Biochemist: A tryptophan on one helix of our target, a DUF2203 domain-containing protein, faces a 63-residue minibinder. What surrounds it?

The target: MEPTHQPFTPASASRTLPLVSRIVLEAIELKREWRAAIHRFELLQVEADTGAESAAAREARRDAEGLAGRIDGCLEELAQVGCRMRDLERGLVEFPAELEGRPVLLSWQVGESEVAHWYEREDGPTERRPLDDLFALWGS

The starting binder: SREELRATLEELLALLREMEEEDEAYEAAGGGDDPDHEDRWKAHLREAIRLFKAIEALKEALQ

Co-folded model of the target and the binder:
């Protein structure tokens, strides 16, 4: 299902944060659990091939597959909101927006109380700048 | 042969381990600056699933 969205403003992006922050935090934890499940699977493969070890390895594999599916679900939920996970480990999300008719990205990172940073579409998070001097252009 | 299947299994396990180590190093080095970051980790998830299925099939064939 394609996301239906309009360009975000800082205010409209910030209004999504109660939902977006929960999705991002869940995805971060799911990725940690996924990595642990893969590690368990690997350790069980180098041991002797017994019935008990095979059952445990199969369980770890199924855990990892389920976790991967749940992470994909989190990404899809963000897309339905209209935003995109840019950096899963840091919990950084970008929202499509426009500045004087050109596309830009608003950004939010876990720990920030509102969507108050931006960067050019061609740039990345290292070019994040505060909105302070641009706030008047979007209005209230 | 059975010997060939075991060699392949060991190679796939090494690939899975290597892929996991590369992902962790990528994330620690600040992967968020990569404009393809989301696409990269989605590909990572798909590749892990592909390796799981191949490893399972090889272990079943070796029983």

Structural biologist: That is target W34, which forms a hydrophobic strip with I38, F41, I71 and L75, edged by charged residues. Two binder helices, joined by a loop, lie against it. Every structure and binding outcome here comes from computation, not experiment.

Biochemist: With that binder as the parent sequence, what does E27K+E38D do?

Structural biologist: It is predicted to weaken binding. Binder E27 and E38 form salt bridges with target K31 and R84, respectively. Reversing one charge and shortening the other side chain could spoil both, but the candidate has no reliable placement to inspect.

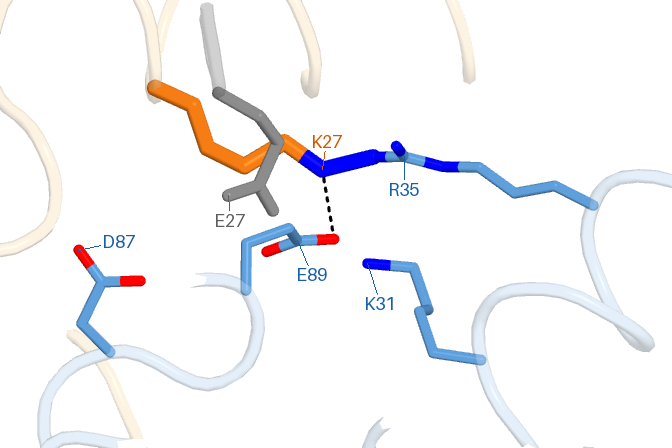
E27K near target K31, R35, D87 and E89, with the old side chain gray, the new one orange and target residues blue. In every panel, a dashed line is a polar contact in that particular model; a bond that most other predictions lack is treated as absent in the text.

Biochemist: And L16A+G32V+E38D+F52Y?

Structural biologist: Weaker binding is predicted, with uncertain geometry. Binder L16 and F52 originally meet at target F41. Shrinking one and adding a hydroxyl to the other may disturb that nonpolar cluster, though the other mutations could contribute.

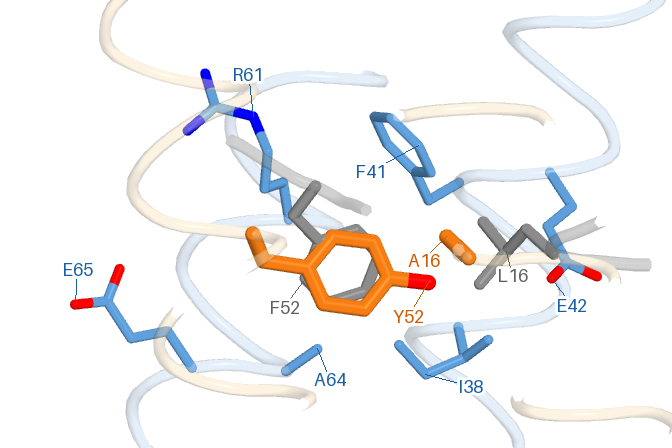
F52Y and L16A beside target I38, F41, E42 and R61.

Biochemist: What about L16Q+D23E+E38D+F52N?

Structural biologist: This is predicted to weaken binding too, and yields no dependable arrangement. Polar amides probably suit target F41 poorly. D23E also lengthens a side chain that pairs with target K31 and R35.

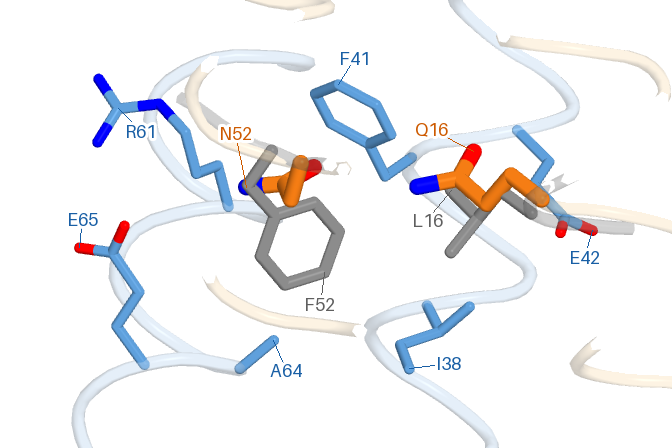
F52N and L16Q, superimposed on the parent's pose, near target I38, F41 and R61.

Biochemist: How does K42R+F52M fare?

Structural biologist: It is predicted to strengthen binding greatly, and becomes the parent sequence. On the binder's second helix, R42 keeps lysine's contact with target L75 and adds a salt bridge to D72. Flexible, nonpolar M52 retains target I38, F41 and R61, while binder K53 now pairs with target E65. Neither mutation can be credited alone.

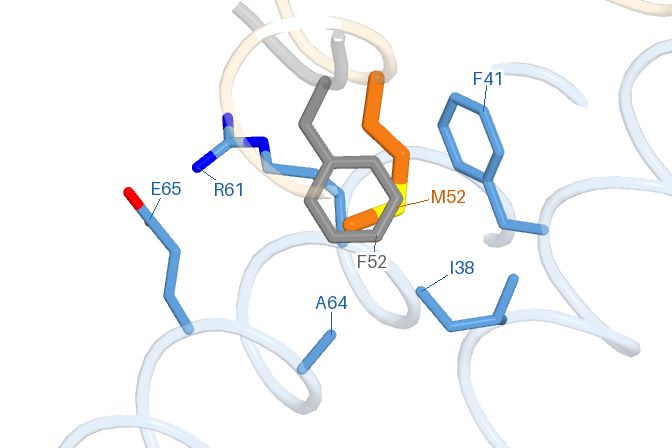
F52M among target I38, F41, R61 and A64.

Biochemist: What happens with G32E+K59M?

Structural biologist: Predicted binding weakens sharply, and the binder cannot be placed with confidence. Methionine cannot reproduce K59's hydrogen bonds to target Q45. Glutamate might also distort the loop where G32's backbone bonds to target R86.

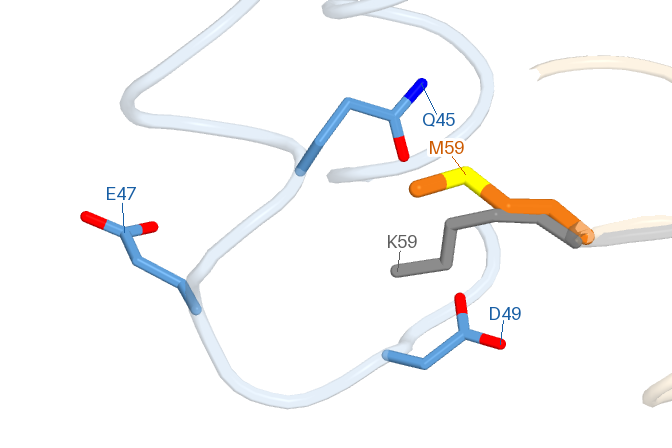
K59M, overlaid on the parent's pose, with target Q45, E47 and D49.

Biochemist: And D33N+K53R+K59R+Q63A?

Structural biologist: Predicted binding is essentially unchanged, so the parent sequence stays. In the loop, N33 gains a hydrogen bond to target T126's backbone. R53 keeps target E65, R59 keeps target Q45 and reaches A48's backbone, and the binder's terminal A63 meets target A52. These additions bring no evident net benefit.

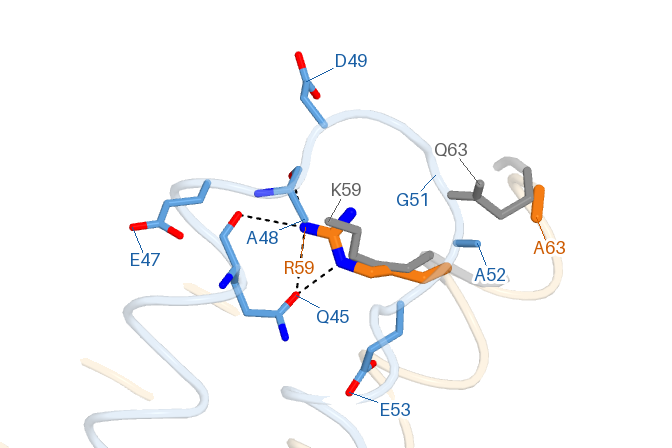
K59R and Q63A near target Q45, A48, G51, A52 and E53.

Biochemist: What of E24D+R42Y+M52V+K59R?

Structural biologist: It is predicted to bind about as well as the parent sequence. Y42 trades the salt bridge with target D72 for a hydrogen bond, and the smaller V52 loses target I38. D24 gains a salt bridge to target R35, so gains and losses may cancel.

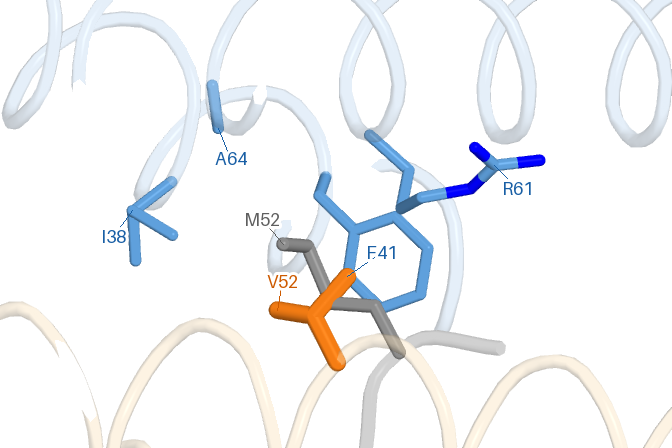
M52V facing target I38, F41, R61 and A64.

Biochemist: How about H37Y+K53R+E56A+K59R?

Structural biologist: This combination is predicted to strengthen binding and is carried forward. Where H37 touches only target R86, the larger Y37 lies along M85, R86 and D87 and hydrogen-bonds to L88's backbone. A56 gives up a salt bridge to target R61, while R59 extends to the target loop around A48. Both arginine mutations also appear in an earlier neutral candidate, which hints that H37Y or E56A matters, perhaps in concert with them.

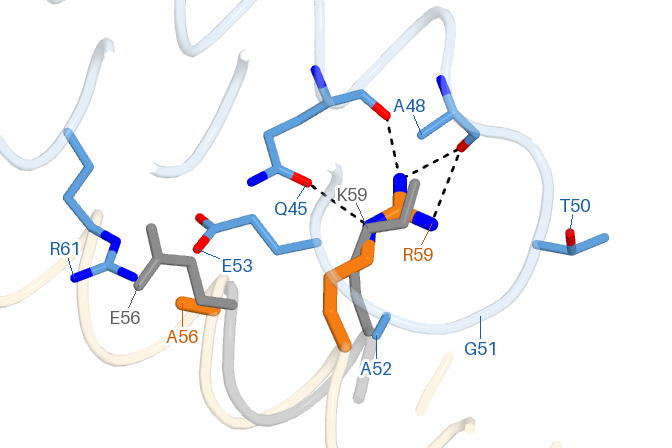
K59R and E56A with target Q45, A48, A52, E53 and R61.

Biochemist: What does D33N+W41F+Q63A give?

Structural biologist: Stronger predicted binding, and a new parent sequence. Unlike aspartate, N33 has a side chain that donates hydrogen bonds, and it adds one to target T126's backbone. Binder F41 covers target K31, I71, L75 and L88 just as tryptophan does, and A63 stays against target A52. The added bond is a plausible contributor, but it isn't isolated.

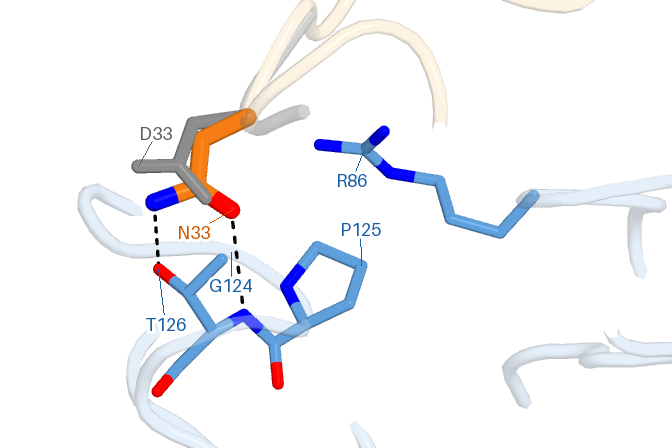
D33N beside target R86, G124, P125 and T126.

Biochemist: And E38I+L45M?

Structural biologist: Expected binding hardly moves, and neither mutation is kept. Binder I38 loses glutamate's salt bridge to target R84 but rests against M85 and R86. M45 touches target W34, A68 and I71 as leucine does, suggesting that either nonpolar chain fits.

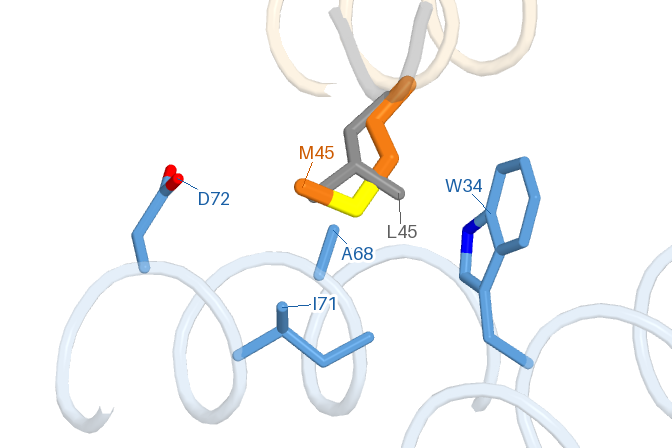
L45M against target W34, A68, I71 and D72.

Biochemist: What about E24R+Y37R+E38H+R59S?

Structural biologist: The prediction is again a tie. S59 loses arginine's hydrogen bonds to target Q45 and T50. R37 exchanges tyrosine's strand contacts for a salt bridge with target E89, and H38 bonds to target M85's backbone. The contacts don't readily explain why the losses cost so little.

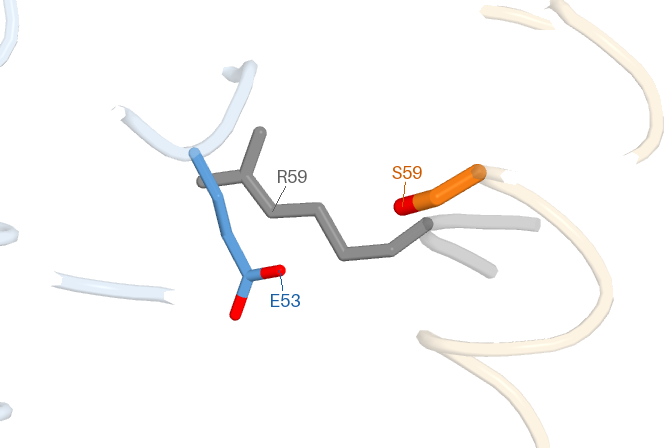
R59S near target E53, with the parent superimposed on the candidate's pose.

Biochemist: How does E38Y+I49V+I55V compare?

Structural biologist: Modelled binding stays level, leaving the parent sequence in place. Y38 lacks the salt bridge but still leans on target L75 and R84. The smaller valines keep the isoleucines' partners: target E65 for V49, and target F41 and Q45 for V55.

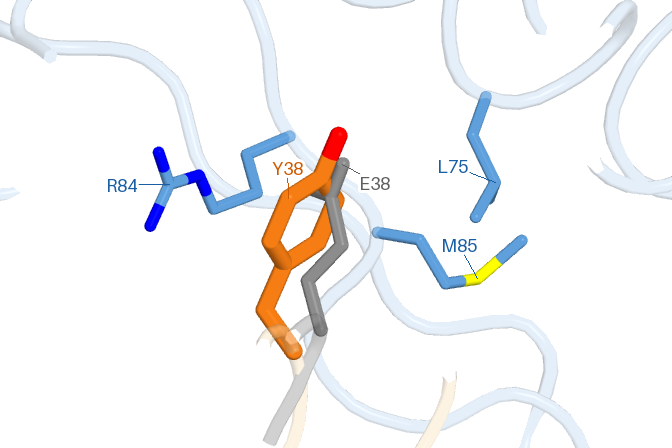
E38Y alongside target L75, R84 and M85.

Biochemist: And L16K+D34Y+P35V+M52Q?

Structural biologist: That candidate is predicted to weaken binding severely, with no trustworthy docking. Binder L16 and M52 both cover target I38 and F41, where charged or polar replacements would probably be costly to bury. The loop mutations near target R86 may share the blame.

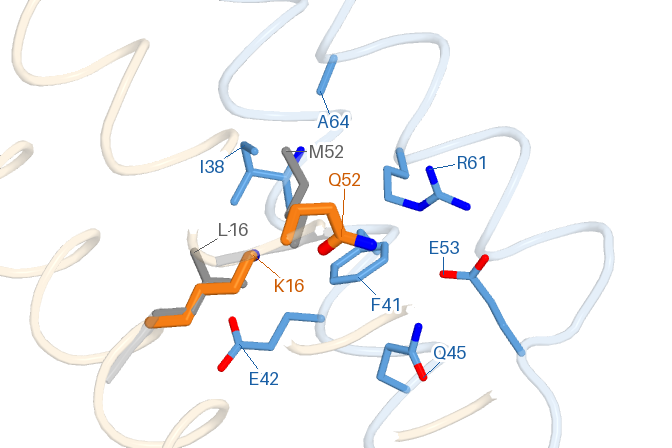
M52Q and L16K, placed on the parent's pose, around target I38, F41 and R61.

Biochemist: What comes of E24R+A29G+R42V+I49L?

Structural biologist: No appreciable change in binding is predicted, so it isn't adopted. V42 forfeits the salt bridge to target D72, and R24 brings positive charge near target R35. L49 adds packing against target W34 and A64, which may compensate.

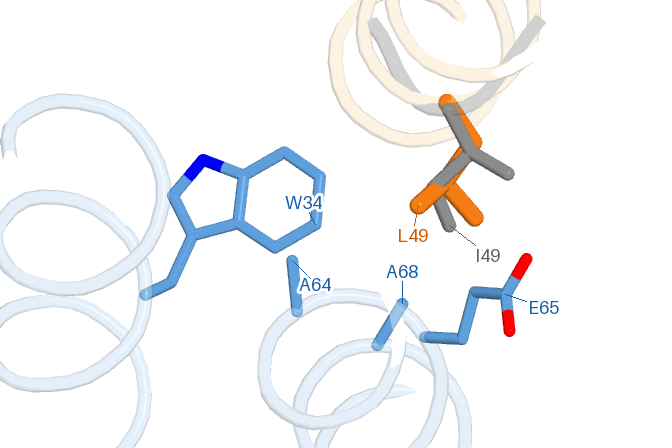
I49L near target W34, A64, E65 and A68.

Biochemist: What about D34E+F41Y+L45E+A56L?

Structural biologist: Binding is predicted to weaken greatly. Replacing leucine, E45 loses target I71 and puts a carboxylate against W34, close to the like-charged D72. Binder Y41 loses target L75 and L88. Polarity on this hydrophobic surface is the likely problem, since E34 keeps its backbone bond to target R86 and L56 gains contacts.

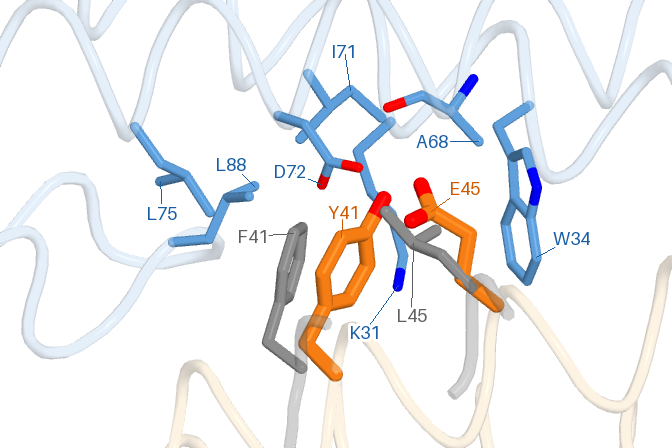
F41Y and L45E among target W34, I71, D72, L75 and L88.

Biochemist: And E20L+E24A+E27D+M52F?

Structural biologist: It is predicted to weaken binding. On the first helix, L20 loses glutamate's contact with target W34, and A24 largely withdraws from target R35, although D27 gains a salt bridge there. F52 keeps methionine's partners, but binder I55 leaves target Q45. No single cause stands out.

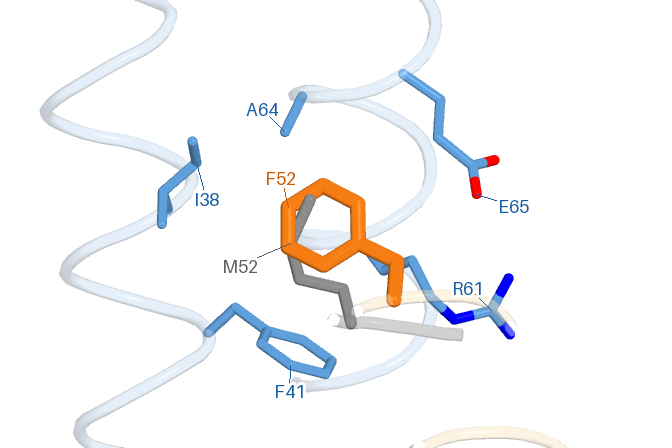
M52F with target I38, F41, R61 and A64.

Biochemist: Which design comes out best overall?

Structural biologist: The one carrying D33N+H37Y+W41F+K42R+F52M+K53R+E56A+K59R+Q63A. It has a confidently modelled interface and is predicted to bind far more strongly than the start.

Its sequence: SREELRATLEELLALLREMEEEDEAYEAAGGGNDPDYEDRFRAHLREAIRLMRAIAALREALA

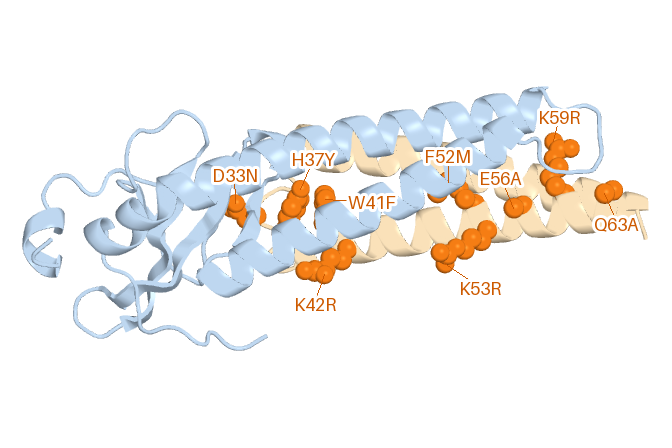
The final complex, with the target pale blue, the binder pale orange and side chains that differ from the start as orange spheres.

Biochemist: So what does this target want from a binder?

Structural biologist: The predictions favor a nonpolar core: binder L16 and M52 over target I38 and F41, leucine or methionine at binder position 45 against target W34, and binder F41 against target I71, L75 and L88.

Around it, they favor hydrogen bonds to the target backbone, from binder N33 to target T126, Y37 to L88, and R59 to Q45 and the adjoining loop. Complementary charges line the edge: binder D23 and E27 with target K31, binder R42 with target D72, and binder R53 with target E65. Binder positions 38, 42 and 49 accept varied replacements in the combinations seen.

They disfavor candidates with polar or charged side chains at binder positions 16, 45 and 52, and suggest caution with lysine at 27 or replacing the loop's G32. Every candidate combines mutations, so these preferences for individual positions remain inferences.